Engineer: The surface this nanobody covers is a stretch of strands and neighbouring loops on a Streptomyces DNA/RNA non-specific endonuclease.

The target is: MTRFGTGVNDCRATGAVAHIDQYELRPWRLNPKWAPAGFERLPVGNRAALHLIGNQMGGDNGTLRNFVAGYQTPANSPDMRGLENDITKAVKSGETISLGVLPVYKGADPAIPAEIIMYAVGNKGYRLDCTVYNRAVGGYSCSQRSSGGKLSVP

The starting binder is: QVQLVESGGALVQPGGSLRLSCAASGRITSIDLTRWYRQAPGKEREWVAYIFHDFNFTLYEDSVKGRFTISRDDARNTVYLQMNSLKPEDTAVYYCAARIQVGLQTDLYWGQGTQVTVSS

Backbone model:
Amino acid sequence: MTRFGTGVNDCRATGAVAHIDQYELRPWRLNPKWAPAGFERLPVGNRAALHLIGNQMGGDNGTLRNFVAGYQTPANSPDMRGLENDITKAVKSGETISLGVLPVYKGADPAIPAEIIMYAVGNKGYRLDCTVYNRAVGGYSCSQRSSGGKLSVP
Amino acid sequence: QVQLVESGGALVQPGGSLRLSCAASGRITSIDLTRWYRQAPGKEREWVAYIFHDFNFTLYEDSVKGRFTISRDDARNTVYLQMNSLKPEDTAVYYCAARIQVGLQTDLYWGQGTQVTVSS
């Protein structure tokens, strides 16, 4: 079950939480109908509507509350996509996951998040606590990631 | 400017209880997310409990689930961590971090920490 923050700025997503089990997984992909706030100010050749809760995890493609503007490469893929793939692997292996995803809006453009925080806790020991850096040079850091090593970004 | 201050850390016997507070002060539009971390001597910082404020959505590390409860008092811009059935392995400096909106900006703010020691 996915729930979204109401936000203090109606034009930008403030976060999403979800409970995900194997019955929430979907091989479903739809483009959003609308661009999230700030999308048009990103480079035309390298911009994306980033899901807070990915479509494969049951995320809603029909609401702008599930999307933030970001860099297609590498922030959306492979950085955020890789973390999402870790979560779906854990769900396929039998975990039930509680997931929280929050954008952090700091920097020159208040409509574009600088970072996306991802937390996941599985009922069989899966853990993820990572921050994706929404920038053209990319990167992410995790204080916890069950399938990967720890990375520190200054 | 916004400040976060933890309080409530103490020396307590095994099986005892403590309530930690994480109070935000300054000009705040909203607090959206609060996290508790802990760091034992010589170990990496680990998360303990996490709350999305608007959802009453909470996450707990397995080692504290059922013993610790996170709650909030929005009128005081304060989040609490109620810690019951304390064990020696809960000994650590406990930090809070919160995503706080000030105007149109949101950012993470960190406290300085409060020491919890569980020993007989």
């Amino acid at each position: 079950m996915t729930r979204f923050g109401t936000g203090v700025n109606d034009c930008r997503a403030t976060g999403a939480v979800a409970h995900i089990d194997q019955y929430e997984l979907r091989p479903w992909r739809l483009n959003p109908k609308w661009a999230p706030a700030g999308f048009e100010r990103l480079p035309v050749g390298n911009r994306a509507a980033l899901h807070l809760i990915g479509n494969q995890m049951g995320g809603d493609n029909g609401t702008l509350r599930n999307f933030v503007a970001g860099y297609q490469t590498p922030a959306n893929s492979p950085d955020m996509r890789g973390l999402e793939n870790d979560i779906t692997k854990a769900v396929k292996s039998g975990e039930t996951i509680s997931l929280g995803v929050l954008p952090v809006y700091k920097g020159a453009d208040p409509a574009i998040p600088a970072e996306i925080i991802m937390y996941a806790v599985g009922n069989k020991g899966y853990r993820l606590d990572c921050t994706v850096y929404n920038r053209a040079v990319g990167g992410y850091s995790c204080s916890q990631r069950s399938s990967g090593g720890k990375l520190s970004v200054p | 400017q916004v400040q976060l201050v933890e309080s409530g850390g103490a020396l307590v016997q095994p099986g005892g209880s403590l309530r930690l507070s994480c109070a935000a002060s300054g000009r705040i539009t909203s607090i959206d997310l609060t996290r508790w971390y802990r760091q034992a001597p010589g170990k990496e910082r680990e998360w303990v409990a996490y709350i999305f404020h608007d959802f009453n959505f909470t996450l707990y590390e397995d080692s504290v689930k059922g013993r610790f409860t996170i709650s909030r008092d929005d009128a005081r811009n304060t989040v609490y961590l109620q810690m019951n059935s304390l064990k020696p392995e809960d000994t650590a400096v406990y930090y809070c971090a919160a995503r706080i909106q000030v105007g149109l900006q949101t950012d993470l703010y960190w406290g300085q920490g409060t020491q919890v020691t569980v020993s007989s």

Analyst: All structures and binding effects here come from a computer model's assessment of the interface, not from measurement. Numbering is sequential along each chain, with no antibody scheme. Each mutant is compared with its parent, the best design so far.

Engineer: With R99K and L108Y in CDR3, is the mutant a stronger binder than the parent, or a weaker one?

Analyst: A weaker one, by prediction. The parent's Arg99 hydrogen-bonds to the backbone of target Thr14 and Pro103 and lies against Leu102, while its Leu108 meets target Ile117. The mutant cannot be placed reliably, so its contacts are unknown, and neither change can be blamed alone.

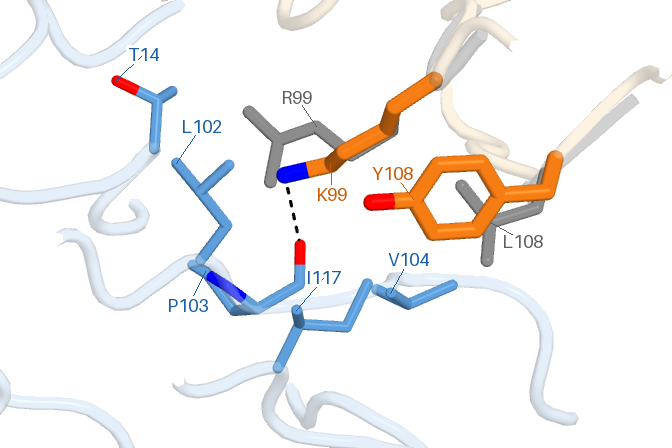
R99K and L108Y near target Thr14, Leu102, Pro103 and Ile117, with old side chains gray, new ones orange and target residues blue. Only one of the repeated predictions is pictured each time, with dashes for its possible hydrogen bonds; the description keeps to bonds found in a majority of the models.

Engineer: Would L33V, in CDR1, make the binder better?

Analyst: Probably not; it looks worse in the model. Binder Leu33 rests on target Leu102. The shorter valine may not reach it, though no dependable pose emerges to check that.

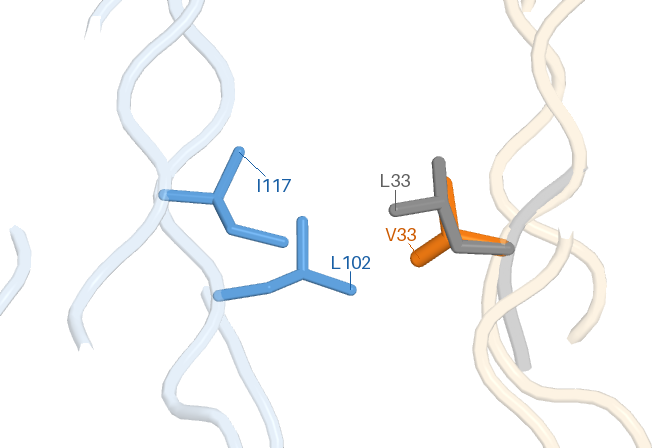
L33V overlaid on the parent's pose, beside target Leu102 and Ile117.

Engineer: How does L33W affect the favourability of binding?

Analyst: It is predicted to go down. Again the binder's placement is uncertain. Tryptophan is hydrophobic too, but may be too bulky for the space leucine occupies beside target Leu102.

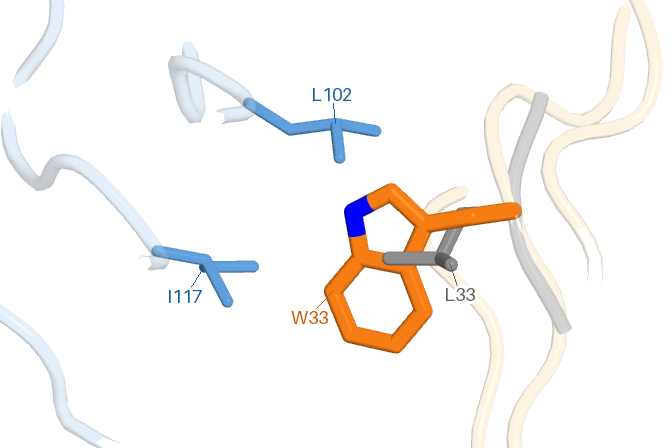
L33W overlaid on the parent's pose, beside target Leu102 and Ile117.

Engineer: Would R99Y strengthen how the binder grips the target?

Analyst: Yes, predicted binding strengthens greatly, and this becomes the parent. Tyr99 gives up arginine's hydrogen bonds and lies across target Leu102, Val104 and Ile117. That hydrophobic patch plausibly suits an aromatic ring better than a charge. Nearby, binder Asp32 and Thr106 gain contact with target Leu102 and Val104, respectively. Binder Phe52 and Leu108 leave the patch, and Thr106 loses a hydrogen bond to target Tyr105.

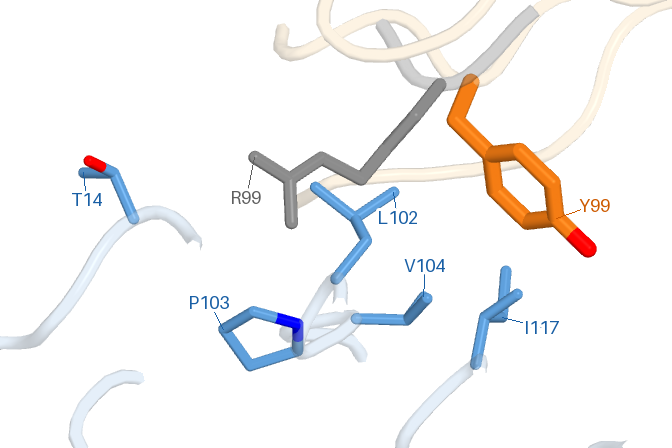
R99Y with target Thr14, Leu102, Val104 and Ile117.

Engineer: Does L104Y, in CDR3, raise binding?

Analyst: It doesn't; predicted binding is flat, so the parent stays. Binder Leu104 touches target Asn9 and Pro110, and its backbone hydrogen-bonds to Arg12. Tyrosine keeps that bond but loses the packing, which suggests the packing contributes little.

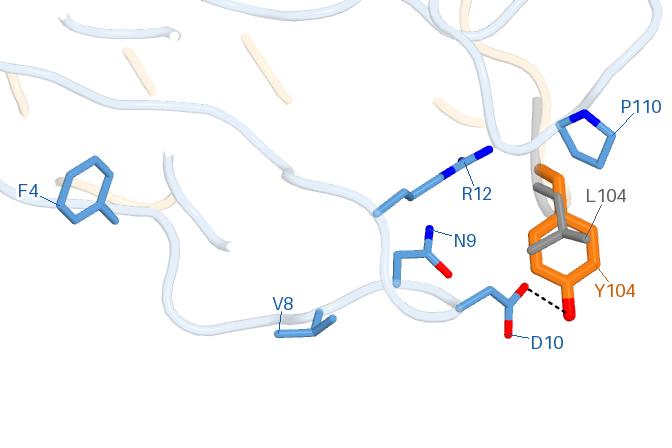
L104Y with target Asn9, Arg12 and Pro110.

Engineer: Is the L104T mutant stronger or weaker than the parent?

Analyst: Neither; it is expected to bind equivalently, and leucine stays. Threonine loses target Asn9 but keeps Pro110 and the bond to Arg12. A bond made through the backbone could explain why such different side chains are tolerated.

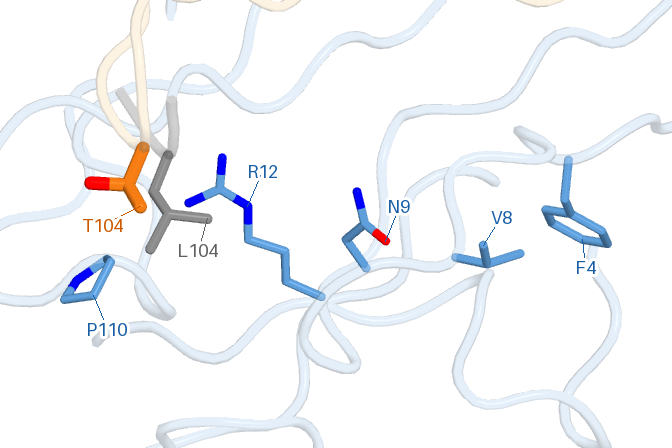
L104T with target Asn9, Arg12 and Pro110.

Engineer: Would F57I in CDR2, with T106W in CDR3, improve the binder?

Analyst: Probably not; the prediction is far worse. Binder Phe57 covers target Val17, His19, Ser98 and Leu99, while binder Thr106 touches target Val104 and pairs backbones with Tyr105. The mutant has no trustworthy pose. Lost coverage or crowding by tryptophan could be responsible, but the two cannot be separated.

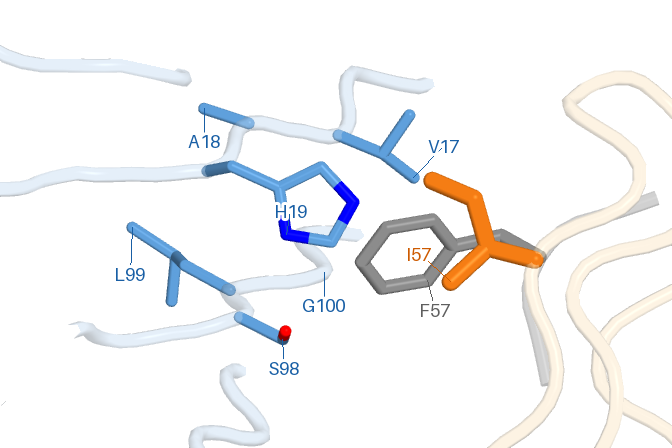
F57I overlaid on the parent's pose, with target Val17, His19, Ser98 and Leu99.

Engineer: What does L33I do to the favourability of binding?

Analyst: It goes down in the model. Isoleucine keeps the contact with target Leu102 and adds Tyr119, so the contacts don't explain the loss.

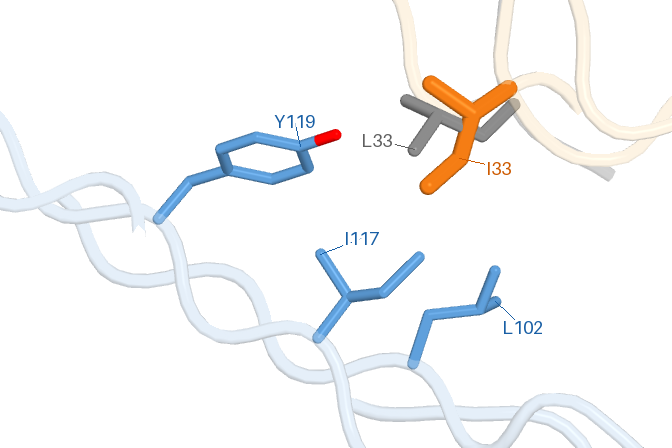
L33I with target Leu102, Ile117 and Tyr119.

Engineer: Would F55Y in CDR2 and Q101E in CDR3 tighten the grip?

Analyst: No, the predicted grip weakens sharply. The ring at binder position 55 keeps target Val17 but trades Gly15 and Ala16 for Arg3, Phe4 and Gly5. Binder Glu101 forms a salt bridge with target Arg12, which glutamine only grazes. Both changes add polarity that may be costly to remove from water, but neither is isolated.

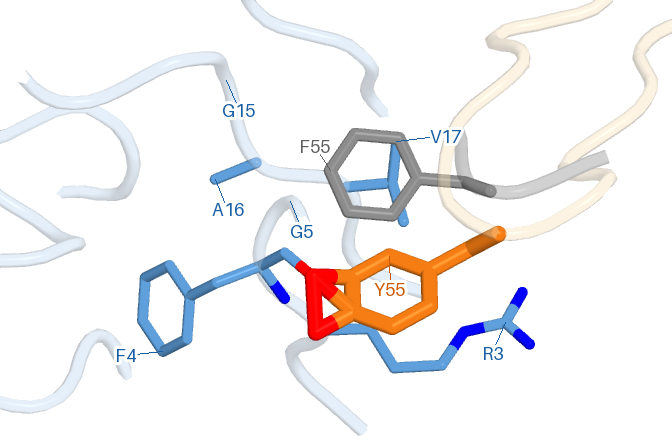
F55Y with target Arg3, Phe4, Gly5, Gly15, Ala16 and Val17.

Engineer: Does L104Y together with Q105G raise binding?

Analyst: It doesn't; it lowers computed binding. Binder Tyr104 keeps its backbone bond to target Arg12. The parent's Gln105 lies along target Lys106 and hydrogen-bonds to the Gly107 backbone, whereas glycine merely brushes target Tyr105. Since L104Y alone is neutral, Q105G is the likely cause, perhaps through lost contacts and a floppier loop.

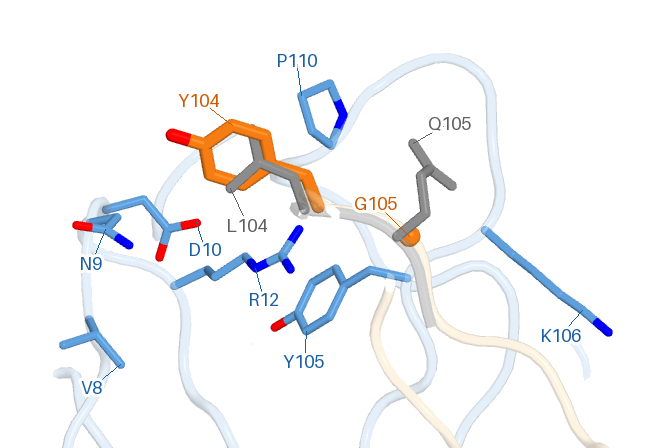
L104Y and Q105G with target Arg12, Tyr105, Lys106 and Pro110.

Engineer: Which describes the CDR1 mutant D32R, a stronger binder or a weaker one?

Analyst: A stronger one, as modelled, and it becomes the parent. Both side chains touch target Leu102. Elsewhere, binder Asp54 gains a hydrogen bond to target Thr14, and binder Leu59 meets target Ser98. The benefit may be indirect, or arginine's longer aliphatic stem may suit the leucine better.

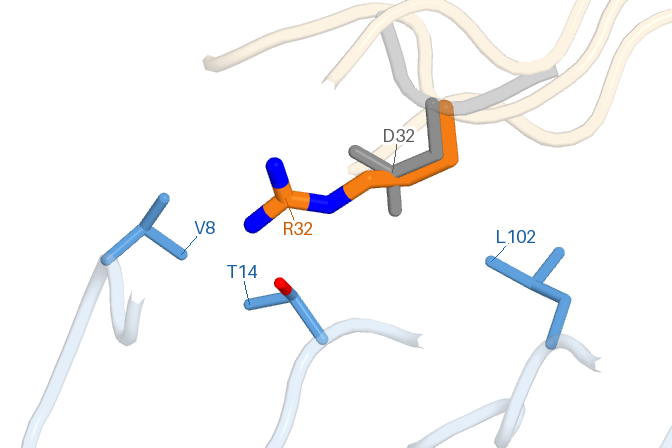
D32R with target Val8, Thr14 and Leu102.

Engineer: Would L33I make this parent better?

Analyst: Probably not; predicted binding looks unchanged, so Leu33 stays. Here leucine touches target Leu102 and Tyr119, and isoleucine only Leu102. Other contacts shuffle: binder Arg32 replaces Asp54 in bonding to target Thr14, and binder Phe55 gains target Arg3, while binder Trp47 and Phe52 lose some packing. The same change hurts the earlier parent, so its cost seems to depend on its neighbours.

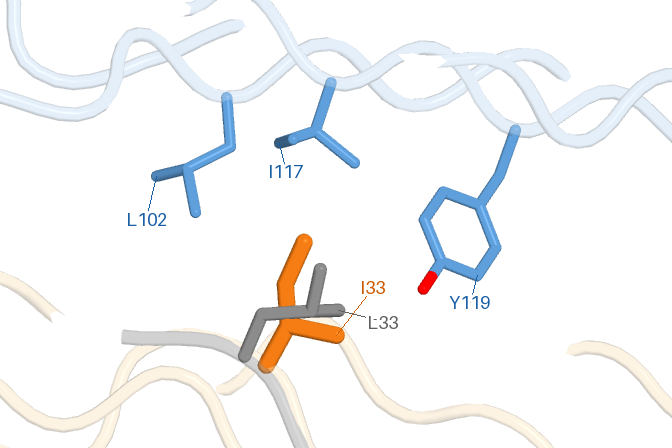
L33I beside target Leu102, Ile117 and Tyr119.

Engineer: How is the favourability of binding affected by T106N?

Analyst: The prediction is that it falls. Asparagine keeps threonine's contact with target Val104 and the backbone pairing with Tyr105, and adds packing and a hydrogen bond at Tyr105. However, binder Arg32 loses target Leu102. That loss, or a more polar side chain beside the valine, may outweigh the additions.

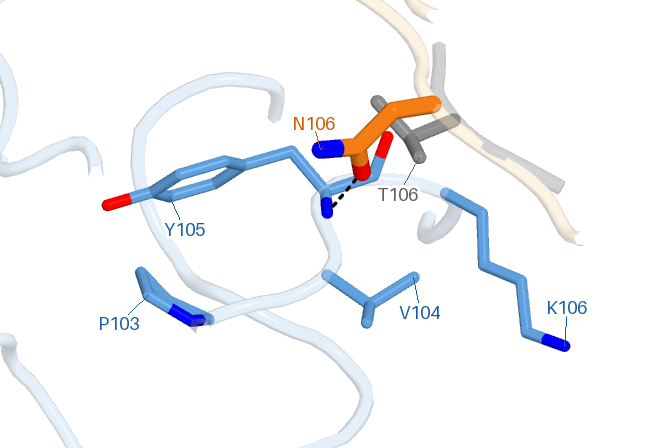
T106N with target Pro103, Val104, Tyr105 and Lys106.

Engineer: Would R32D with Y99D strengthen the grip?

Analyst: No, the modelled grip is far weaker. Both aspartates touch target Leu102, but position 99 loses Val104 and Ile117, and binder Arg35 loses its salt bridge to target Asp129. Carboxylates are probably poor partners for this hydrophobic patch.

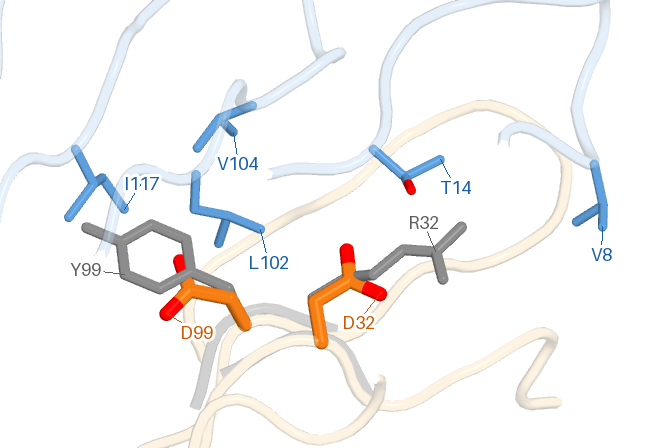
R32D and Y99D with target Thr14, Leu102, Val104 and Ile117.

Engineer: Does Y99D alone raise binding?

Analyst: It doesn't; it lowers predicted binding. The contacts with target Val104 and Ile117 and the bridge to Asp129 disappear again, supporting the value of the ring. The drop is smaller than with R32D included, which fits a separate contribution from binder Arg32.

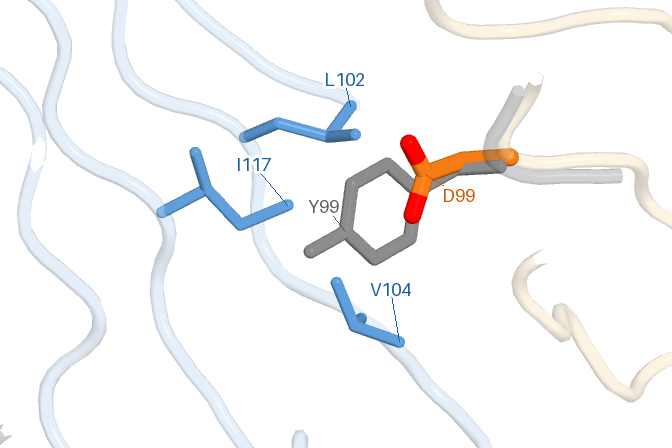
Y99D with target Leu102, Val104 and Ile117.

Engineer: Do Y50R in CDR2 and D107P in CDR3 give a stronger binder or a weaker one?

Analyst: A much weaker one, by prediction. Binder Arg50 keeps tyrosine's contact with target Tyr119 and adds a salt bridge to Asp129. Binder Asp107 only skims target Lys106, and proline makes no lasting contact. Among other shifts, framework Trp47 comes away from target Val121 and Arg127. Lost packing or proline's backbone constraint could be at fault, and neither change is tested alone.

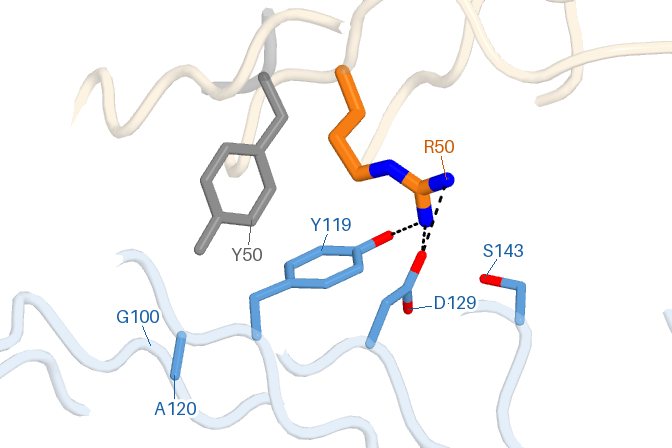
Y50R with target Tyr119 and Asp129.

Engineer: Would F52P and F57M, both in CDR2, make the binder better?

Analyst: Probably, yes; predicted binding improves, and both changes are kept. Binder Phe52 contacts target Val17, Gly100, Val101 and Tyr119, whereas proline just grazes Val17 and Tyr119. Binder Met57 holds target Val17 but lets go of His19, Ser98 and Leu99. The contacts gained with D32R also vanish. These losses don't explain the improvement. Proline might favour a useful loop shape, but the credit belongs to the pair.

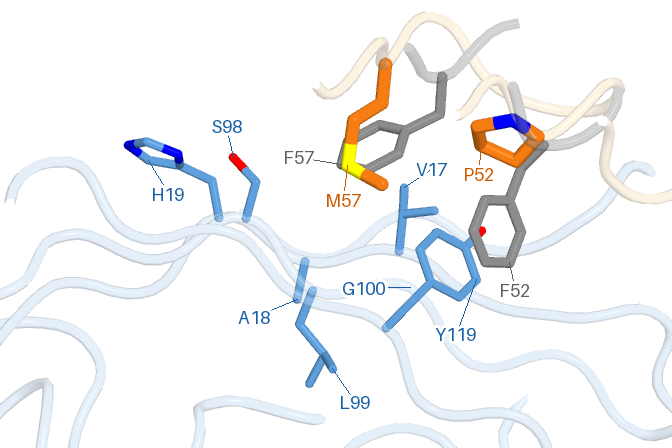
F52P and F57M with target Val17, His19, Ser98, Gly100 and Tyr119.

Engineer: Which design is best overall?

Analyst: The one carrying D32R, F52P, F57M and R99Y. It has a confidently modelled interface and is predicted to bind far better than the start.

Its sequence is: QVQLVESGGALVQPGGSLRLSCAASGRITSIRLTRWYRQAPGKEREWVAYIPHDFNMTLYEDSVKGRFTISRDDARNTVYLQMNSLKPEDTAVYYCAAYIQVGLQTDLYWGQGTQVTVSS

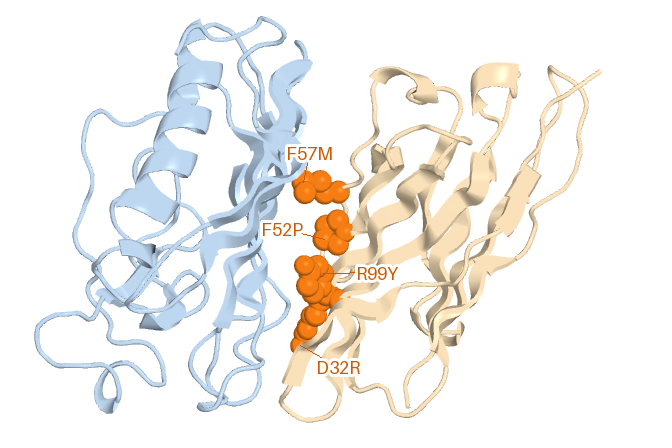
The whole final complex, with the target pale blue, the binder pale orange and side chains that differ from the start as orange spheres.

Engineer: What does this target want from a binder?

Analyst: Above all, the predictions favour tyrosine at binder position 99, covering target Leu102, Val104 and Ile117. Beside it they favour Arg32 and Leu33, and in CDR2, Pro52 paired with Met57. In CDR3, they favour keeping Gln105 against target Lys106 and Thr106 paired with target Tyr105. Binder position 104 bonds through its backbone and accepts leucine, tyrosine or threonine.

The modelled interface also uses the binder's aromatic Trp47, Tyr50 and Phe55 on target Val121, Tyr119 and Val17, respectively. Binder Arg35 and Asp62 form salt bridges to target Asp129 and Arg127. None of these binder positions is changed alone, so their individual importance is uncertain.

The predictions argue against arginine or aspartate at 99, valine or tryptophan at 33, glycine at 105 and asparagine at 106. They also caution against choosing a mutant just for an extra salt bridge or hydrogen bond, since several gain one and are still expected to bind more weakly.